The target is the delta subunit of formate dehydrogenase from Gammaproteobacteria, or possibly one domain of it. The site is largely helical, with a few loop residues, and combines nonpolar side chains with polar and basic ones.

Target sequence: MSDQQITNLIKMIDQIIANNLHHGDDDQVTDVAAGHLQKFWARSMKQQVIAYANSEGAELSPLAQKTIAKLQAVS

Starting minibinder, 84 residues: MLEEKLKKIIEKVKKEDKPEILEEASKVLDDVSDELGISSGEFFELIGFAAYSLAILFNDKEAIKKQKKKLIKFMKKLLKRLEQ

Here is the predicted structure of the unmutated complex.
């Protein structure tokens, strides 16, 4: 996977998180974001962001890291 | 048959922009990707499918129209590969 492809995936995760920040609770925000990825993202995309997070993903915010961890737990 | 499933999803996506159709389409695209394998270019088009789902989440009508057109073209390309 190219650096541009993973960067695009991370930006989308950040956008999903930002759209849900009104919940105010990190657990609620990350649950909703992980649910979106679980339902609507292709398996290969989910696998790539999980792999990136496990290999010290430098561009991941704390909320993005938590979202991907929840995605991995239900995958 | 996987070709039949993909044909049905293409028609559903043409008619409606509903989350239920996206969830079904994601599963069919996973099966098609397993059958055909994915190239680097095809992975980039799967990112486009994620962009379509995000456009629906935001109710962004311009983005929905743009990304839907791209998604339909991609699925038709995959259908041709399945029918070879």
């Amino acid at each position: 996977m190219s650096d541009q492809q993973i960067t695009n995936l991370i930006k989308m995760i950040d956008q999903i998180i930002a759209n849900n920040l009104h919940h105010g609770d990190d657990d609620q925000v990350t649950d909703v974001a992980a649910g979106h990825l679980q339902k609507f993202w292709a398996r290969s995309m989910k696998q790539q962001v999980i792999a990136y997070a496990n290999s010290e993903g430098a561009e991941l915010s704390p909320l993005a890291q938590k979202t991907i961890a929840k995605l991995q737990a239900v995958s | 048959m996987l070709e039949e499933k993909l044909k049905k999803i293409i028609e559903k996506v043409k008619k409606e922009d509903k989350p239920e159709i996206l969830e079904e389409a994601s599963k069919v695209l996973d099966d098609v990707s397993d059958e055909l394998g994915i190239s680097s270019g095809e992975f980039f088009e799967l990112i486009g499918f994620a962009a379509y789902s995000l456009a629906i989440l935001f109710n962004d009508k311009e983005a929905i129209k743009k990304q839907k057109k791209k998604l339909i073209k991609f699925m038709k390309k995959l259908l041709k590969r399945l029918e070879q």

Binder helix 2 runs past target K39, F40 and R43, while helix 3 lies along a surface that includes target L9, M12, I16, W41 and M45. All structures and binding outcomes here are computed predictions, not measurements. Each variant is made from, and compared with, the best design so far, called the reference.

## Variant 1: S53D

With S53D in helix 3, predicted affinity is about unchanged, and the edit is not kept. Serine only grazes target H36 and F40, whereas aspartate hydrogen-bonds to H36 and W41. The cost of shielding a carboxylate from water may cancel the benefit of these bonds.

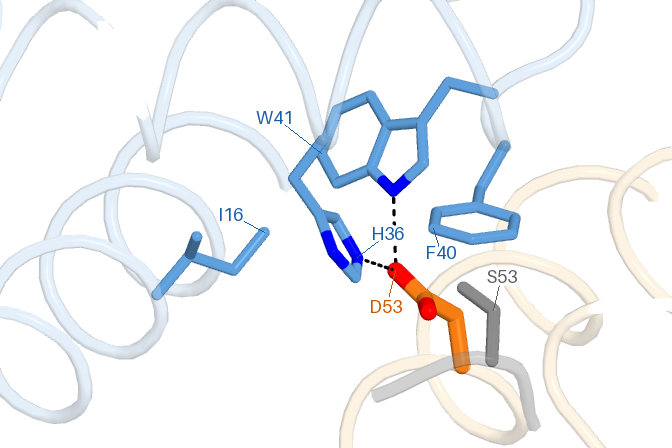
S53D beside target I16, H36, F40 and W41, with the old side chain gray, the new one orange and target residues blue. Each close-up shows one of several predicted models, with close polar atoms joined by dashes; some don't hold up in repeat predictions, and the text doesn't count them.

## Variant 2: F49D

The helix 3 edit F49D leaves predicted affinity roughly level, so the reference stands. A marginal contact with target F40 gives way to a hydrogen bond with the backbone of A42. The ring apparently contributes little, or the new bond offsets its loss.

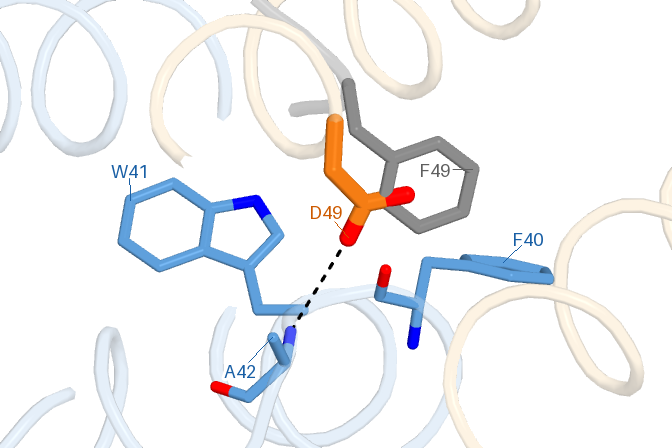
F49D with target F40, W41 and A42.

## Variant 3: A50I

A50I, in helix 3, lowers predicted affinity and is dropped. Alanine nestles against target M12, W41 and M45, but the isoleucine variant cannot be placed reliably. Although the surroundings are nonpolar, they probably lack room for a branched side chain.

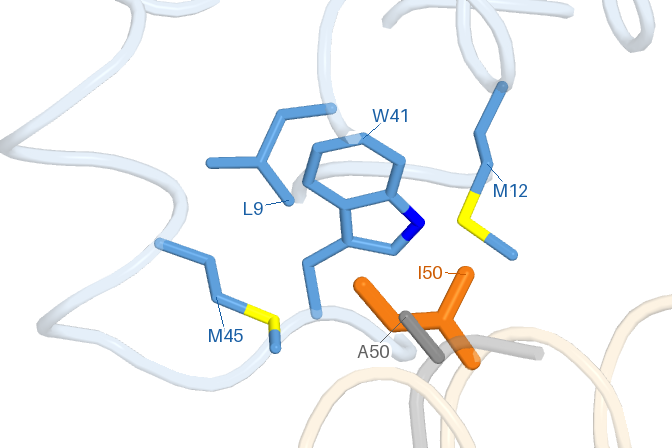
A50I among target L9, M12, W41 and M45.

## Variant 4: A51E and F58Q

When A51E and F58Q are made together in helix 3, predicted affinity rises, and this variant becomes the reference. Binder position 51 skims target M12 before and after, while glutamine loosens the contact that F58 had with target Q15 and N19. Elsewhere, binder S53 settles against target F40, and binder L57 against target N19. Glutamine may suit this polar edge better, but neither edit can be credited alone.

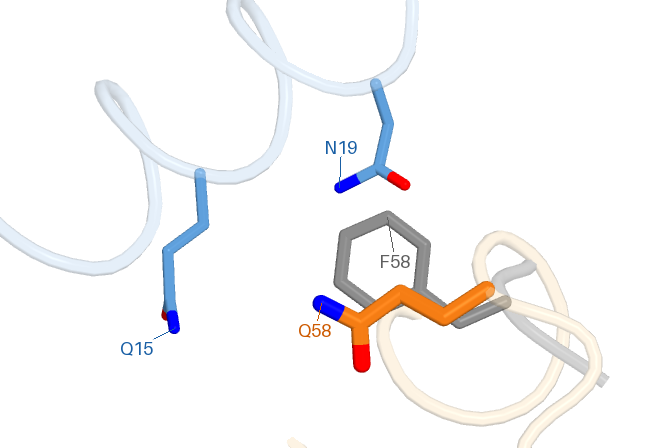
F58Q beside target Q15 and N19.

## Variant 5: L46S and I47E

Pairing L46S with I47E in helix 3 makes predicted affinity fall, and neither is retained. Serine gives up the leucine's contact with target A42. Glutamate leaves the isoleucine's partners, target Q5, L9 and M45, to touch M12 and hydrogen-bond to N8. Lost nonpolar packing is a plausible cause, though each edit's share is unknown.

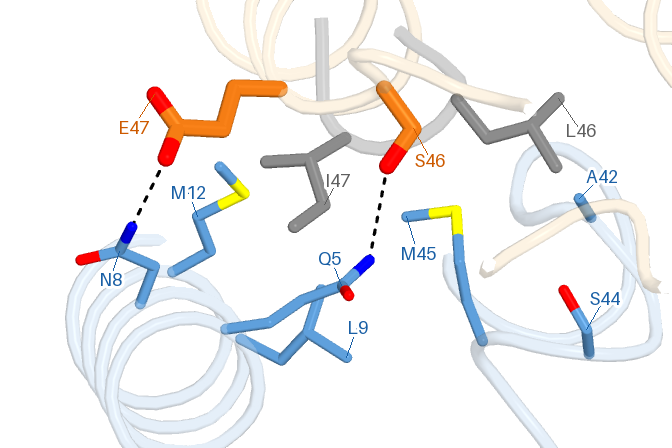
L46S and I47E with target Q5, N8, L9, M12, A42, S44 and M45.

## Variant 6: I47W and Q58N

Combining I47W and Q58N in helix 3 sends predicted affinity sharply down, leaving the reference in place. Binder I47 had rested on target Q5, L9 and M45, while binder Q58 hardly reached Q15 and N19. The variant has no dependable bound structure. Crowding by tryptophan seems likely, but the edits are not separated.

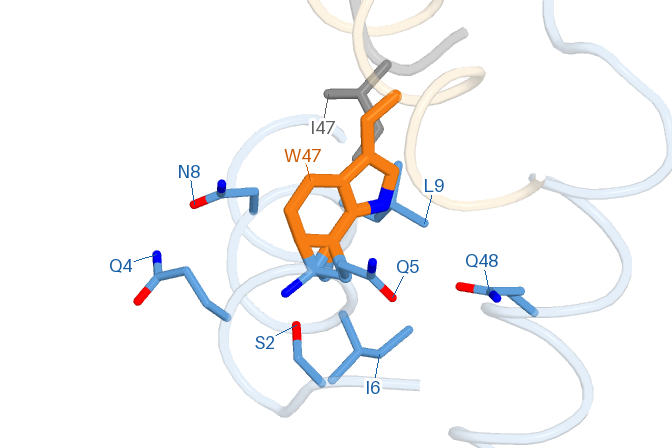
I47W near target Q5, N8, L9 and Q48.

## Variant 7: L54Y

After L54Y in helix 3, predicted affinity holds about steady, and leucine stays. Leucine contacts target M12 and Q15; tyrosine lies against I16 and N19, hydrogen-bonding to N19 and the Q15 backbone. Binder L57 meanwhile loses target I16 and N19, suggesting that tyrosine partly takes over its neighbour's role.

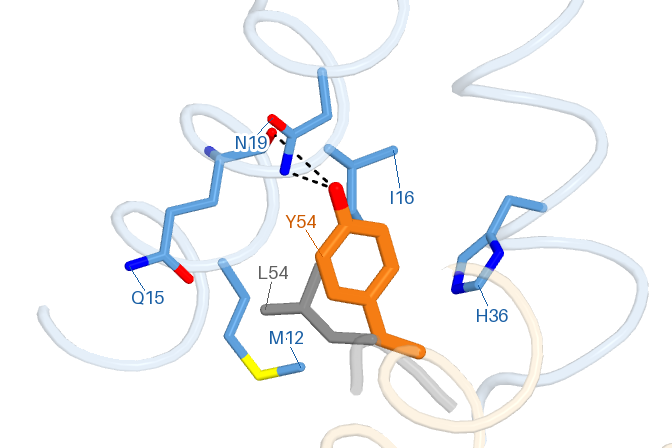
L54Y with target M12, Q15, I16, N19 and H36.

## Variant 8: I47T

I47T in helix 3 brings a fall in predicted affinity and is set aside. Threonine keeps the contact with target M45 but loses Q5 and L9. It is branched like isoleucine, yet smaller and more polar, so the position appears to need the fuller hydrocarbon surface.

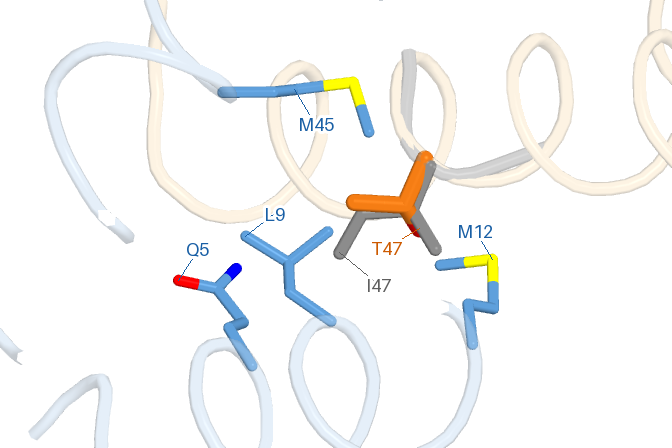
I47T with target Q5, L9, M12 and M45.

## Variant 9: F43K

With F43K, early in helix 3, predicted affinity falls steeply, and the reference is retained. Phenylalanine spreads across target M1, Q5, S44, M45 and Q48, whereas lysine merely brushes S44 and Q48. A flexible, charged chain presumably cannot replace the ring's broad packing surface.

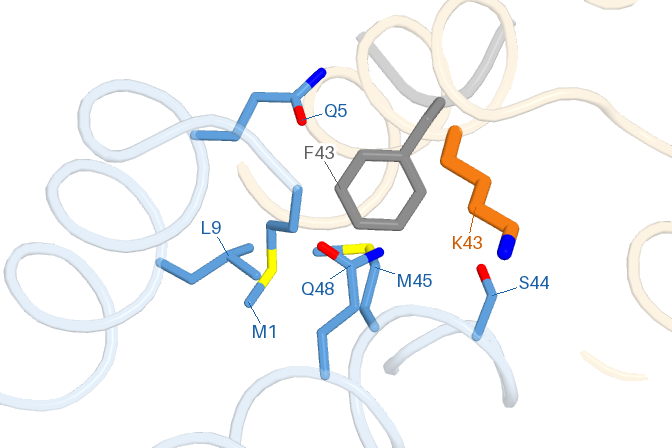
F43K among target M1, Q5, L9, S44, M45 and Q48.

## Variant 10: S53K

S53K in helix 3 causes a large fall in predicted affinity and is discarded. The reference serine sits against target F40; with lysine, no trustworthy arrangement emerges. The long, charged side chain may not fit beside target H36 and F40.

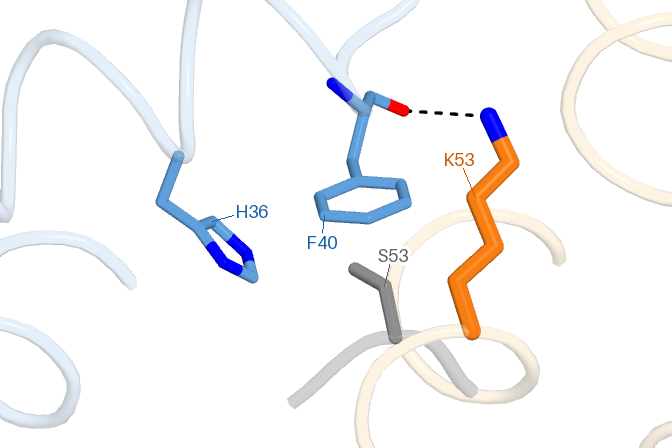
S53K beside target H36 and F40.

## Variant 11: D34E

For D34E in helix 2, predicted affinity falls, so aspartate remains. Both acids form a salt bridge with target R43. Elsewhere some contacts appear, but binder E23 loses target F40, and binder L57 loses target I16 and N19. The extra methylene may shift the binder, though the contacts give no clear explanation.

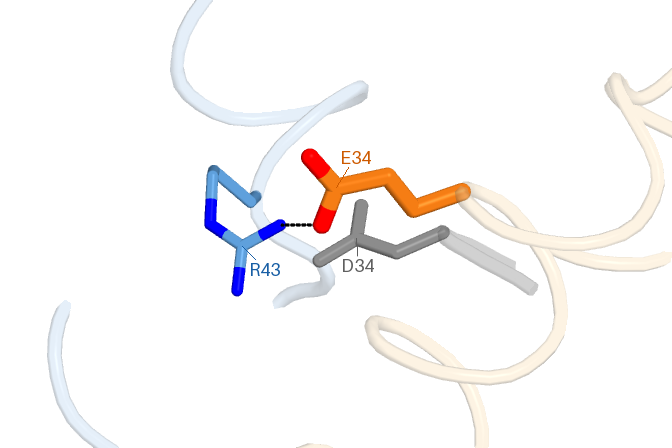
D34E with target R43.

## Variant 12: A50Y

The helix 3 edit A50Y lowers predicted affinity greatly and is not carried forward. Alanine fits against target M12, W41 and M45, while the tyrosine variant's placement is uncertain. Together with A50I, this suggests that the helix approaches the target too closely here to admit bulk.

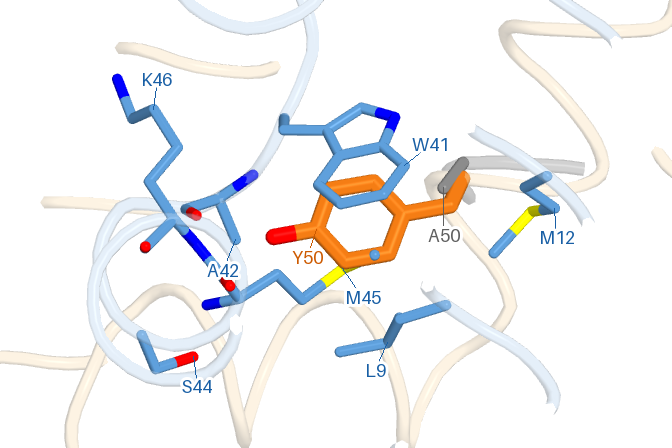
A50Y laid onto the earlier design's pose, near target L9, M12, W41 and M45.

## Variant 13: S53E

With S53E in helix 3, predicted affinity falls far below that of the reference, which stands. Serine touches target F40, but glutamate's contacts cannot be assigned with confidence. Since lysine fares similarly and the shorter aspartate was tolerated earlier, length seems to matter more than the sign of the charge.

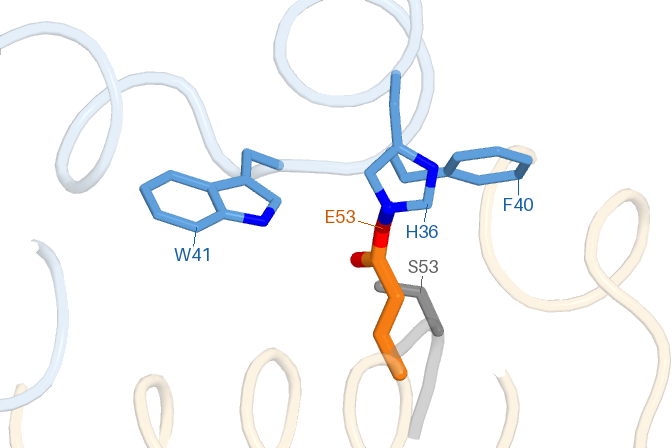
S53E beside target H36, F40 and W41.

## Variant 14: E51R

E51R in helix 3 produces a large rise in predicted affinity and gives the new reference. Glutamate scarcely meets target M12, and arginine only skims N8 and M12. The charge reversal or longer reach might help, but such faint contacts do not explain the gain.

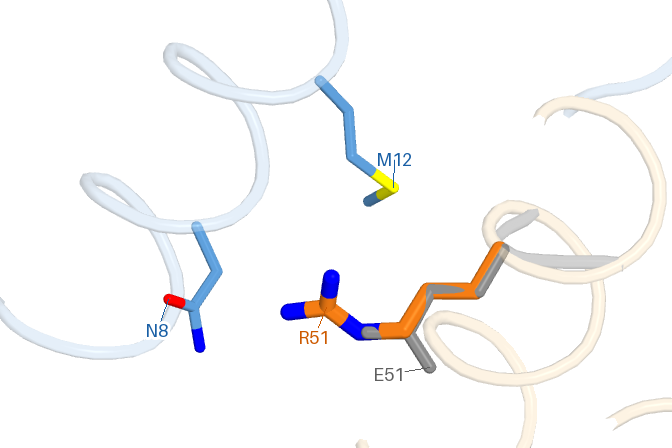
E51R with target N8 and M12.

## Variant 15: S53D

When S53D is made in the current reference, predicted affinity falls, and serine is kept. Aspartate trades contact with target F40 for a hydrogen bond to H36. Binder L22 and S26 also lose target F40, and binder L54 loses target I16. The edit was neutral in the starting design, perhaps because serine there had little packing to lose.

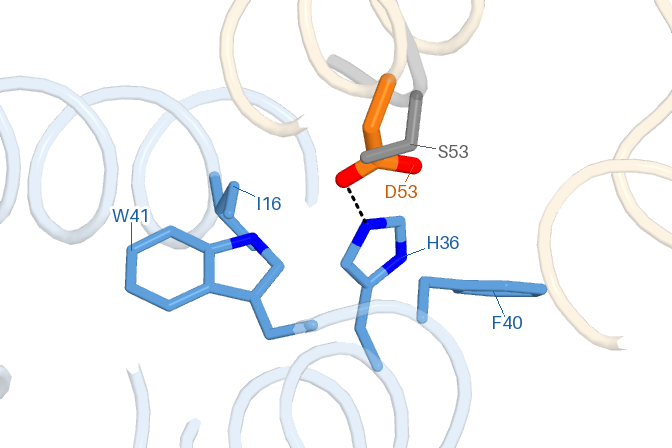
S53D with target I16, H36, F40 and W41.

## Variant 16: F49L

F49L in helix 3 raises predicted affinity and joins the reference. Where phenylalanine only grazed target F40, leucine rests on M45. Binder L46 also gains target M45 as binder A50 loses it, binder R51 closes on target M12, and binder S26 hydrogen-bonds to the target K39 backbone. The smaller nonpolar side chain may let both helices seat better.

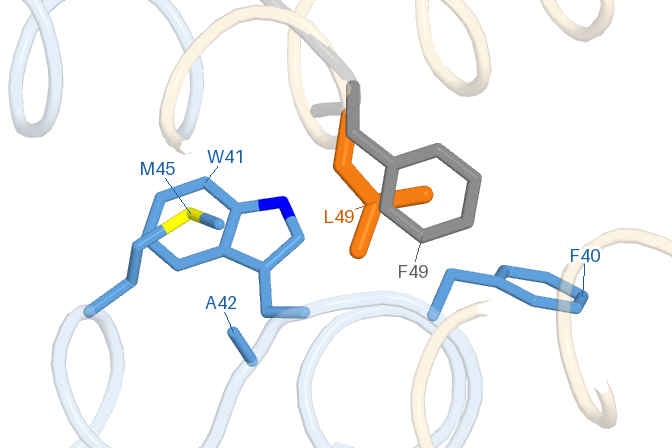
F49L with target F40, W41, A42 and M45.

## Variant 17: E23Q

E23Q in helix 2 makes little difference to predicted affinity and is not adopted. Both side chains lie against target K39 and F40, which suggests that the negative charge is dispensable despite the nearby lysine.

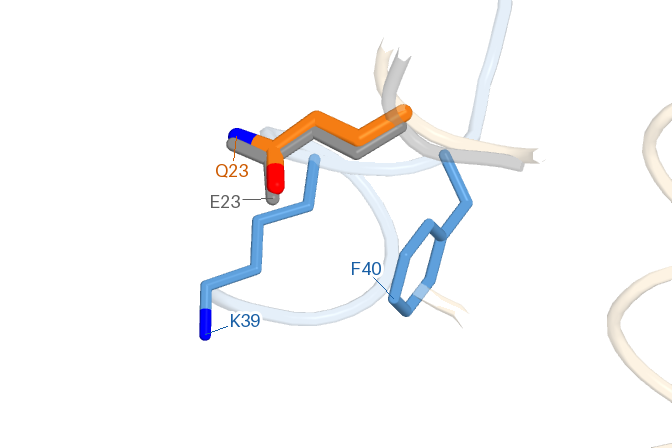
E23Q beside target K39 and F40.

## Variant 18: L57T

With L57T, late in helix 3, predicted affinity falls, and the reference is unchanged. Leucine spans target I16, N19 and H36, while threonine retains only H36, probably because it is too short to bridge them.

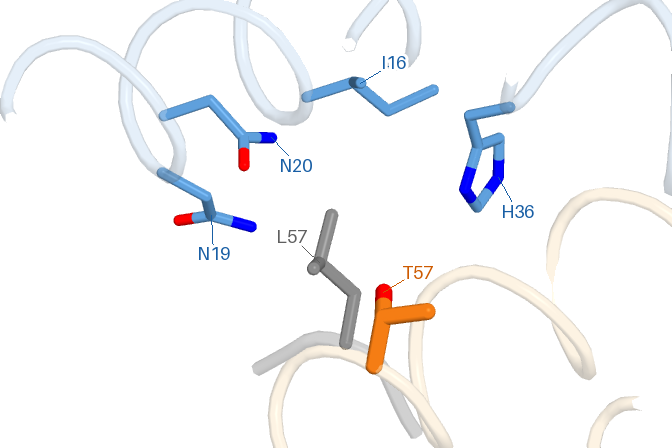
L57T with target I16, N19, N20 and H36.

## The resulting design and its interface

The best design overall is variant 16, which carries F49L, A51R and F58Q relative to the start. Its predicted affinity is far higher than the starting design's, and its interface is modelled with confidence.

Final sequence: MLEEKLKKIIEKVKKEDKPEILEEASKVLDDVSDELGISSGEFFELIGLARYSLAILQNDKEAIKKQKKKLIKFMKKLLKRLEQ

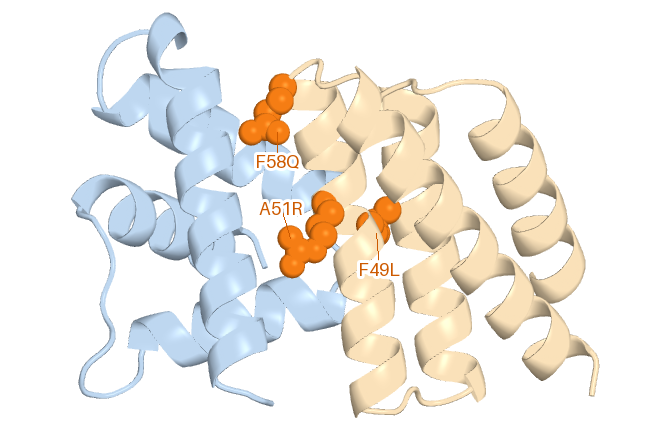
The whole final complex, with the target pale blue, the binder pale orange and side chains that differ from the start as orange spheres.

The predictions favor a largely nonpolar face on binder helix 3. It has an aromatic ring at 43 over target Q5, S44 and M45, isoleucine at 47 against Q5 and L9, leucines at 46 and 49 against M45, and leucine at 57 reaching I16, N19 and H36. Of these, L46 is tested only in a paired edit. Small residues are preferred at binder positions 50 and 53: alanine against target M12 and W41, and serine beside H36 and F40. Binder position 54 accepts leucine or tyrosine. Arginine is strongly favored over glutamate at 51, for unclear reasons, while glutamine at 58 is supported only as part of a pair.

On helix 2, the predictions favor aspartate over glutamate at 34 for the salt bridge to target R43, and accept glutamate or glutamine at 23. Binder P19, L22, S26 and D30 also contact the target's K39, F40 and R43 patch, but are never varied. The changes to avoid are bulk at binder position 50, charged and especially long side chains at 53, lysine at 43, and shorter, polar replacements at 47 and 57. In these models, a new hydrogen bond is not enough to improve a design when it comes at the expense of close packing.